The target is an ASCH domain protein.

Target sequence: MAMRHELKTVNPWFTDIIEGRRDFDVRKNDRGYSVGDLLVLREWTGSNYTARKVEKVVKYILRGEDFSEGVKPGYVVLGF

Starting nanobody, numbered sequentially along the chain: EVQLVESGGGVVQPGGSLRLSCAASGSTFGLAPRAWYRQAPGKQRELVALILGNTFIRSADSVKGRFTISRVNAKDTVYLQMNSLRPEDTALYYCYMRTSRTSSSGAYWGQGTLVTVSS

The predicted pose of the binder on its target:
């Protein structure tokens, strides 16, 4: 079953994602992400959400445990 | 069956360049994580460069500024452009892929292509 995750995303990463310059997000692996899950990335100012959000389907996952030289253990890279 | 085939290794003088290629076959893999590792004689295998998607890229400090990983997704092929080669870059270079088809496994290795940097 695909899960829906609402995530705070700060700039410049939010804008880079919207504009196609960034196709990943790095997160603490605290929710059990899976390929096929829906990420609802909501633009965050540090204090408030803005009106902007974007939905992305997780296509690839890289766990820090599998690539510790490039990703801290306990974290995941979510590719979309 | 998934297969990874490296090519482009050879003998080159210090300061020279080589481009390694790694073609994946057996299915279409899209933007799956791809990497290059290397193993010099008497040393442990080490990550050289990794790409996930088109924009998540990581490289070992020892090769930053000299080696560039890239991919052409229509060919399921990843490349390693190696510039300003040094004798310490001499190693067997392996390509690596982790598929998203299983949540816990799916690691694939090539057979390796030898790079020798010497005069």
């Amino acid at each position: 079953m695909a899960m829906r995750h609402e995530l705070k995303t700060v700039n410049p990463w939010f804008t880079d994602i919207i504009e196609g310059r960034r196709d990943f997000d790095v997160r603490k692996n605290d929710r059990g992400y899976s390929v096929g899950d829906l990420l609802v990335l909501r633009e965050w100012t540090g204090s408030n959400y803005t009106a902007r959000k974007v939905e992305k389907v997780v296509k690839y996952i890289l766990r820090g445990e599998d690539f510790s030289e490039g990703v801290k253990p306990g974290y995941v890279v979510l590719g979309f | 069956e998934v297969q990874l085939v490296e090519s482009g290794g050879g003998v080159v003088q210090p300061g020279g360049s080589l481009r390694l290629s790694c073609a994946a076959s057996g299915s279409t893999f899209g933007l799956a994580p791809r990497a290059w590792y290397r193993q010099a004689p008497g040393k442990q295998r080490e990550l050289v460069a990794l790409i996930l998607g088109n924009t998540f890229i990581r490289s070992a400090d020892s090769v930053k500024g000299r080696f560039t990983i890239s991919r052409v997704n229509a060919k399921d092929t990843v490349y390693l452009q190696m510039n300003s080669l040094r004798p310490e870059d001499t190693a067997l270079y392996y390509c690596y892929m982790r598929t998203s088809r299983t949540s816990s496994s799916g690691a694939y290795w090539g057979q390796g292509t030898l790079v020798t940097v010497s005069s």

Every structure and binding outcome described here comes from computational prediction, and none has been measured.

The first candidate makes two substitutions in CDR2, L to I at position 50 and F to I at position 56. It is predicted to bind much worse, and no reliable binding pose emerges. In the parent sequence, L50 rests against the target's L62 and F67, while F56 covers the target's F24, V71 and V77. Isoleucine keeps both sites hydrophobic but changes their shape, and either substitution could be responsible.

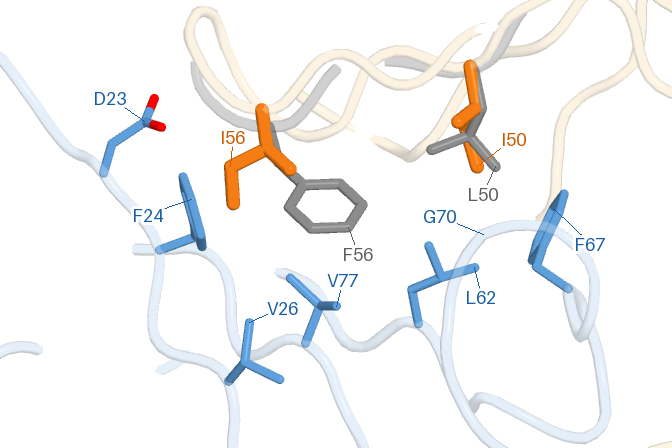
L to I at 50 and F to I at 56, overlaid on the parent pose near target F24, L62, F67 and V77, with old side chains gray, new ones orange and target residues blue. In every panel, a dashed line is a polar contact in that particular model; the text counts only contacts that most of the models share.

In CDR3, R to F at position 98 is paired with S to D at position 104. The pair is predicted to be very damaging, leaving the complex without a dependable model. The parent's R98 forms a salt bridge with target D66, though it also sits near the like-charged target R63, which binder S104 grazes. A bulky ring or a new negative charge might be unwelcome here, but their effects cannot be separated.

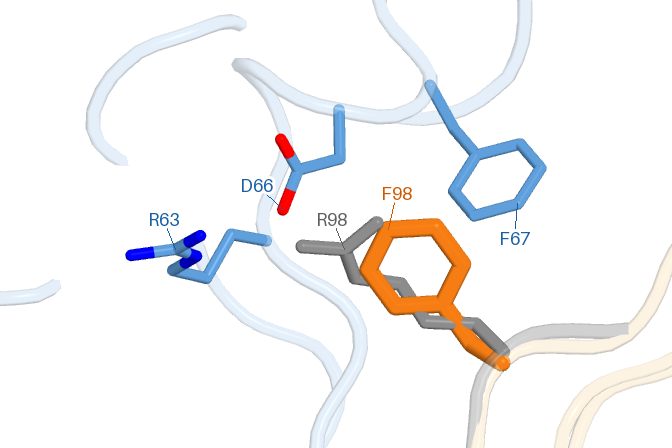
R to F at 98, overlaid on the parent pose beside target R63, D66 and F67.

On its own, L to I at position 50 is predicted to be tolerated, with no gain over the parent sequence. Isoleucine stays against target F67 but loses target L62, and binder F56 slips away from target V71. This points to position 56 as the likely trouble in the first candidate, alone or in combination.

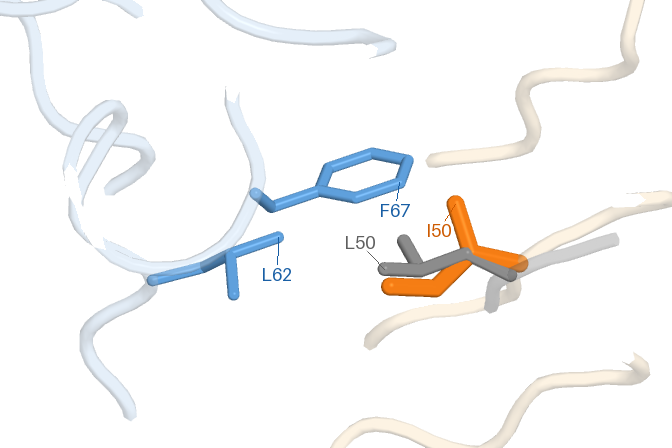
L to I at 50, with target L62 and F67.

Combining L to F at position 52 with T to I at position 55, both in CDR2, gives a candidate predicted to bind worse. Its placement on the target is uncertain. The parent's L52 nestles against target L62 and V77, where a ring may be too large. Binder T55 hydrogen-bonds to both the side chain and the backbone of target D23, and isoleucine has no hydroxyl to contribute. Either change could explain the decline.

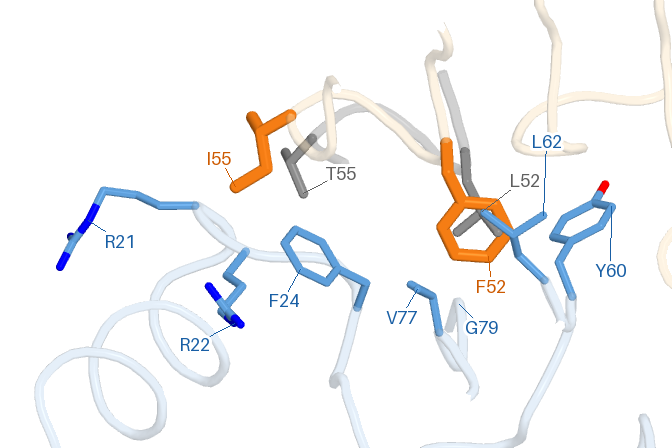
L to F at 52 and T to I at 55, with target R21, R22, F24, Y60, L62 and V77.

R to L at position 98, together with S to A at position 104, is predicted to leave binding about the same. Leucine only brushes target L62, D66 and F67, and the alanine makes no lasting contact. The salt bridge to target D66 therefore looks dispensable, perhaps because removing the arginine also relieves repulsion from target R63. The parent sequence is kept.

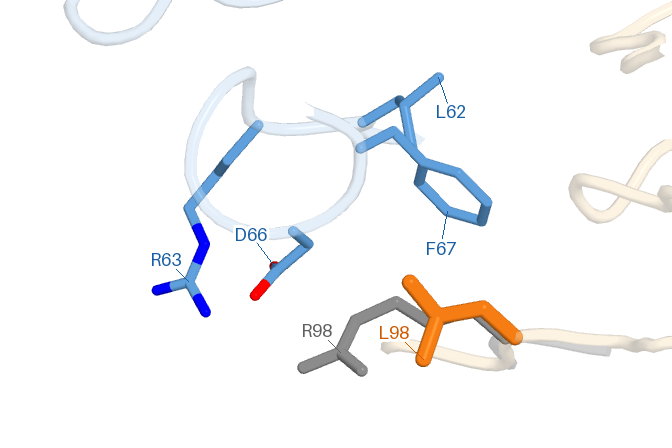
R to L at 98, with target L62, R63, D66 and F67.

The next candidate has Y to H at position 96 and R to A at position 98, and it is predicted to bind better. Neither new residue holds a steady contact, so the tyrosine's packing against target F67 and the arginine's salt bridge both go. Binder A32 also leaves target Y60. The gains appear further along CDR3, where R101 settles against target Y60, and both R101 and S103 form backbone-to-backbone hydrogen bonds with target I61. Smaller side chains may let the loop lie along this target strand, although neither substitution can be credited alone. Both enter the parent sequence.

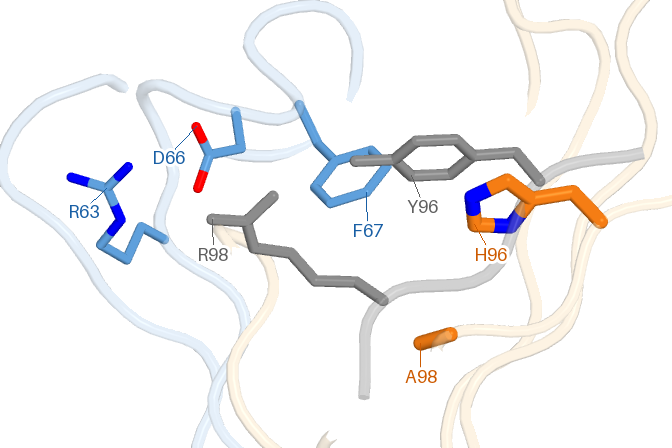
Y to H at 96 and R to A at 98, with target R63, D66 and F67.

R to Y at position 101 is predicted to be damaging. The arginine lies across target V35, K59 and Y60 while its backbone pairs with target I61. Tyrosine keeps just a faint touch on V35, and binder S103 loses its hold on target I61, L62 and R63. A long, flexible side chain seems to seat this loop in a way the rigid ring does not.

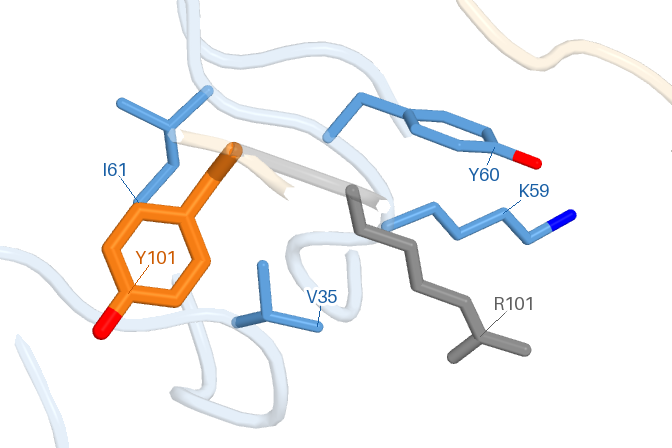
R to Y at 101, with target V35, K59, Y60 and I61.

In CDR1, P to T at position 33 yields a candidate predicted to bind worse. Proline sits against the ring of target Y60, whereas threonine makes no persistent contact. The loss extends to CDR3: binder R101 leaves Y60, and the backbone bonds from R101 and S103 to target I61 disappear. Proline's compact, rigid ring may help organize both loops around the tyrosine.

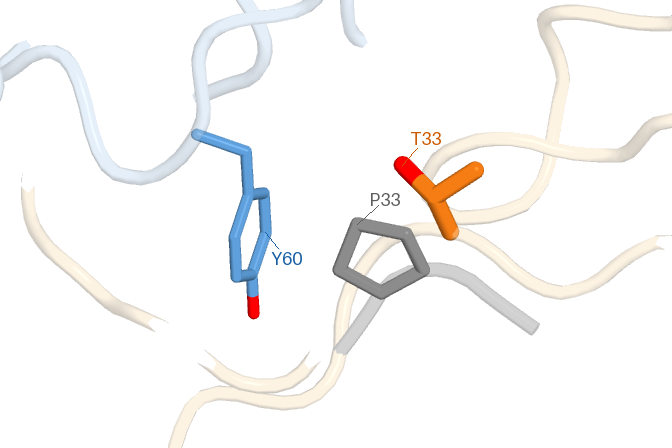
P to T at 33, with target Y60.

For R to N at position 58, the prediction is much worse binding, with no trustworthy pose. This CDR2 arginine lies against target G70 in the parent. Glycine leaves the backbone exposed, and a long side chain may cover it where asparagine falls short, but that modest contact does not fully explain so large an effect.

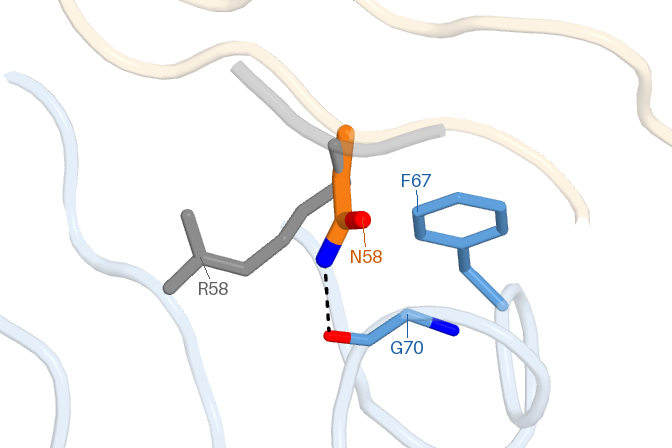
R to N at 58, with target F67 and G70.

R to V at position 101 is predicted to bind worse than the parent sequence. Valine merely skims target V35, Y60 and I61, without the arginine's backbone pairing. Binder S103 loses target I61 and L62, and although binder A32 regains target Y60, binder L52 leaves it. With both a ring and a short branched side chain faring poorly, arginine's reach and flexibility look important.

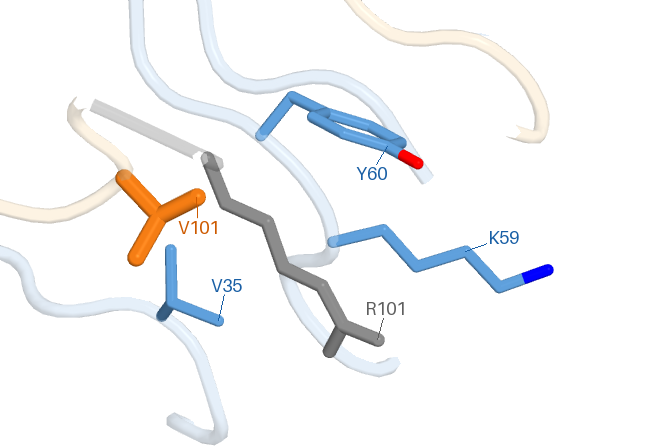
R to V at 101, with target V35, K59 and Y60.

F to L at position 29, in CDR1, comes with F to W at position 56. Together they are predicted to be severely damaging, and the binder finds no convincing placement. The parent's F29 bonds to target Y60 through its backbone, which leucine could in principle also do. Binder F56 fits among target F24, L62, V71 and V77, so tryptophan may overfill that space, though the substitutions are not tested separately.

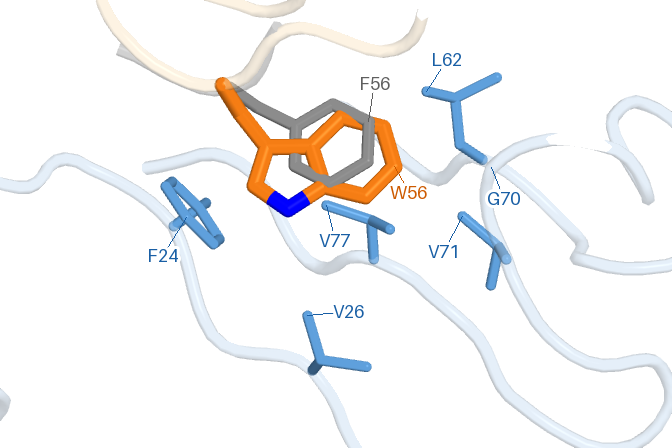
F to W at 56, overlaid on the parent pose among target F24, L62, V71 and V77.

T to S at position 55 is predicted to be tolerated, and the parent sequence stands. Serine preserves the hydrogen bonds to target D23 and the contact with target F24, while giving up packing against target R21 and R22. The hydroxyl appears to matter more than threonine's methyl group.

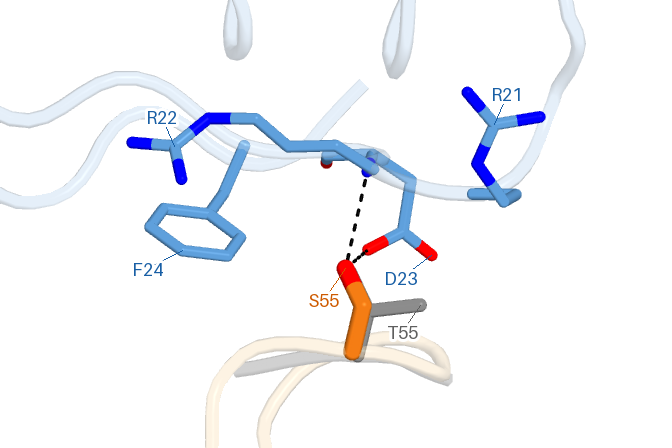
T to S at 55, with target R21, R22, D23 and F24.

With T to K at position 55 and S to R at position 103, predicted binding is far worse and the pose is unresolved. Each substitution replaces a small hydroxyl side chain with a long, positive one. Binder T55 bonds to target D23, while binder S103 bonds to target D66 and the backbones of I61 and R63. The nearby aspartates might seem to invite positive charge, but one or both sites probably lack the room.

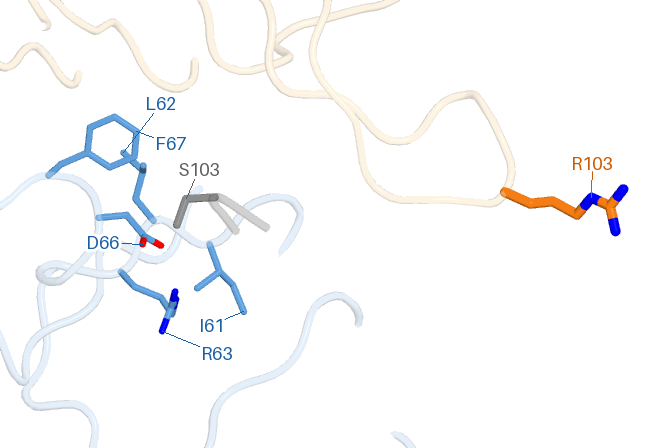
S to R at 103, overlaid on the parent pose near target I61, L62, R63 and D66.

Another candidate carries F to H at position 29 and F to N at position 56. It is predicted to bind much worse, with no well-defined complex. Binder F29's backbone bond to target Y60 needs no particular side chain, but asparagine at 56 would put a small polar amide against the hydrophobic target F24, L62, V71 and V77. That mismatch is a plausible cause, though histidine may contribute.

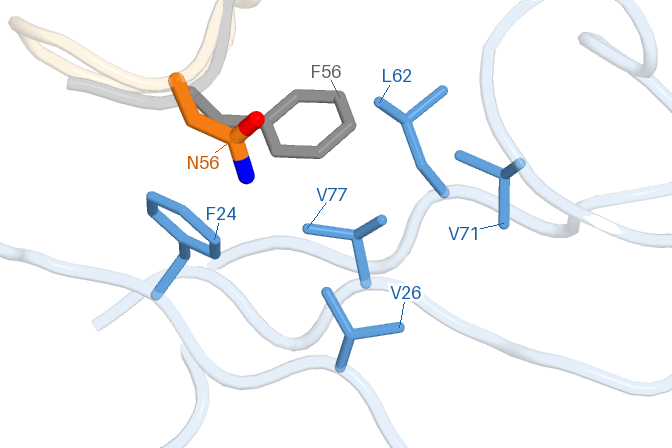
F to N at 56, overlaid on the parent pose among target F24, L62, V71 and V77.

N to I at position 54, in CDR2, and S to G at position 103 are jointly predicted to be damaging. Isoleucine retains the asparagine's backbone hydrogen bond to target D23. Glycine, however, loses serine's contacts with target I61, L62, R63 and D66, while binder A32 returns to target Y60. The contacts point toward position 103, where glycine removes a hydroxyl and may loosen the loop, but the pairing leaves this unproven.

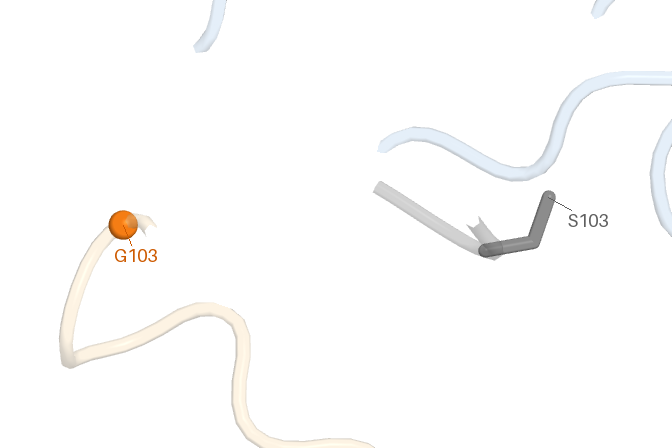
S to G at 103, with the parent binder overlaid on the new pose and no target residue near enough to draw.

L to A at position 31 is predicted to make little difference and is not carried forward. This CDR1 leucine leans on target Y60 and bonds to it through the backbone, whereas alanine makes only a glancing contact. Other binder residues around Y60, such as P33 and R101, may be enough to compensate.

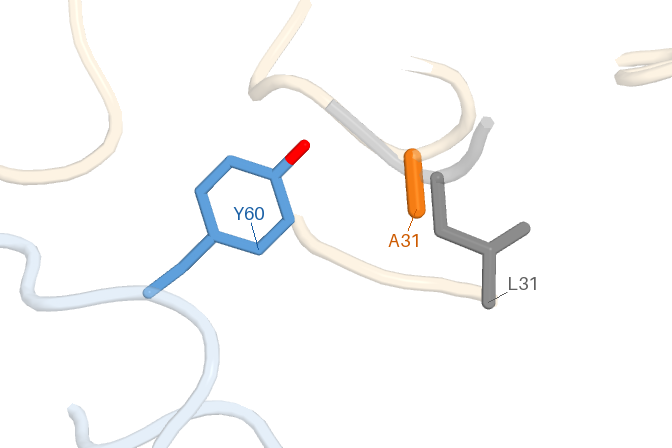
L to A at 31, with target Y60.

Alone, F to V at position 56 is predicted to be highly damaging, and no credible pose remains. Valine is hydrophobic but probably too short to span target F24, L62, V71 and V77 as the ring does. Here the loss belongs to position 56 itself, which supports the suspicion raised by the paired substitutions.

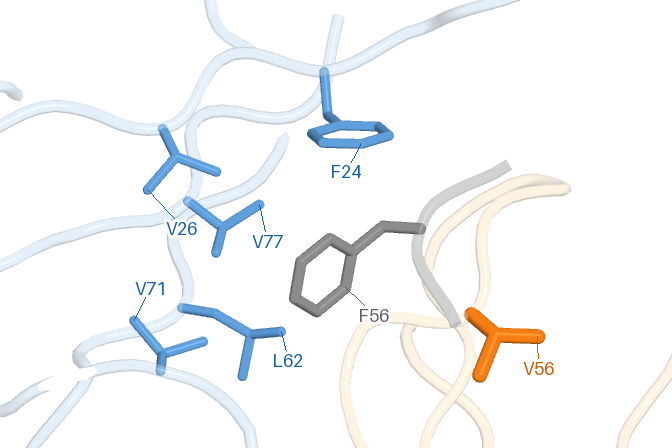
F to V at 56, overlaid on the parent pose among target F24, L62, V71 and V77.

L to F at position 50 is predicted to be advantageous. Phenylalanine meets the same target residues as leucine, L62 and F67, and binder F29 now rests against target Y60. A broader aromatic face probably fills this hydrophobic patch more completely, whereas isoleucine, no larger than leucine, offers no gain. The substitution joins H96 and A98 in the parent sequence.

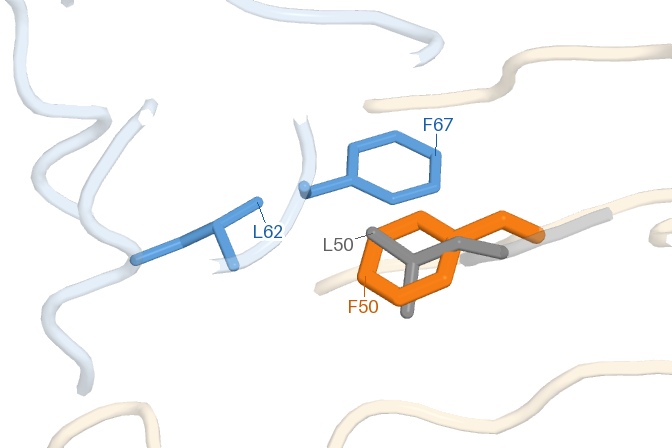
L to F at 50, with target L62 and F67.

Pairing L to V at position 52 with F to E at position 56 is predicted to bind far worse, leaving the binder's position in doubt. The parent's L52 touches target Y60, L62 and V77, and its F56 touches target F24 and V77. Valine shortens one hydrophobic contact and glutamate brings charge into the other, so both may contribute. Neither is kept.

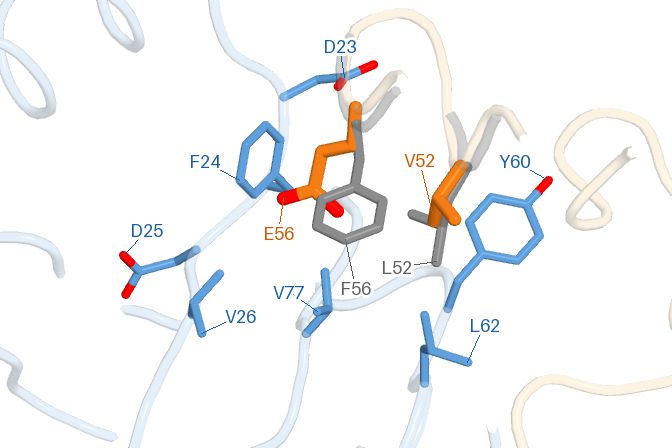
L to V at 52 and F to E at 56, overlaid on the parent pose near target D23, F24, Y60, L62 and V77.

The best design overall carries L to F at position 50, Y to H at position 96 and R to A at position 98. It is predicted to bind far better than the starting nanobody, with moderate confidence in the modelled interface.

Final sequence: EVQLVESGGGVVQPGGSLRLSCAASGSTFGLAPRAWYRQAPGKQRELVAFILGNTFIRSADSVKGRFTISRVNAKDTVYLQMNSLRPEDTALYYCHMATSRTSSSGAYWGQGTLVTVSS

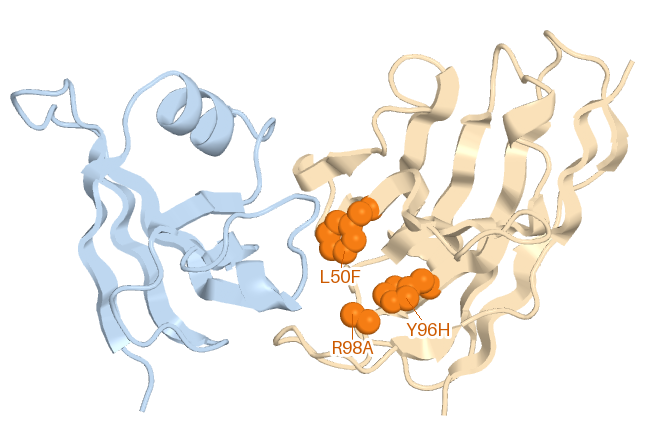
The final complex, with the target pale blue, the binder pale orange and the side chains that differ from the start as orange spheres.

For this target, the predictions favor a closely fitted hydrophobic surface from CDR2. That means phenylalanine at binder position 56 against target F24 and V77, and phenylalanine at 50 against target L62 and F67. Every candidate that replaces F56 is predicted to bind much worse, though only valine is tried alone. Leucine at 52 is worth keeping, on the evidence of paired substitutions. Beside this patch, the predictions favor a small hydroxyl side chain at 55 for target D23 and the long arginine at 58 over target F67 and G70.

They also favor a CDR3 whose backbone pairs with target I61, with arginine at 101, serine at 103, and the smaller histidine and alanine together at 96 and 98. Proline at 33 appears to support this arrangement at target Y60, while leucine at 31 and the salt bridge to target D66 look expendable. The changes to avoid are those that reshape or add polarity to position 56, shorten 58, remove the proline at 33, put a ring or a short branched side chain at 101, or give up the small hydroxyls at 55 and 103.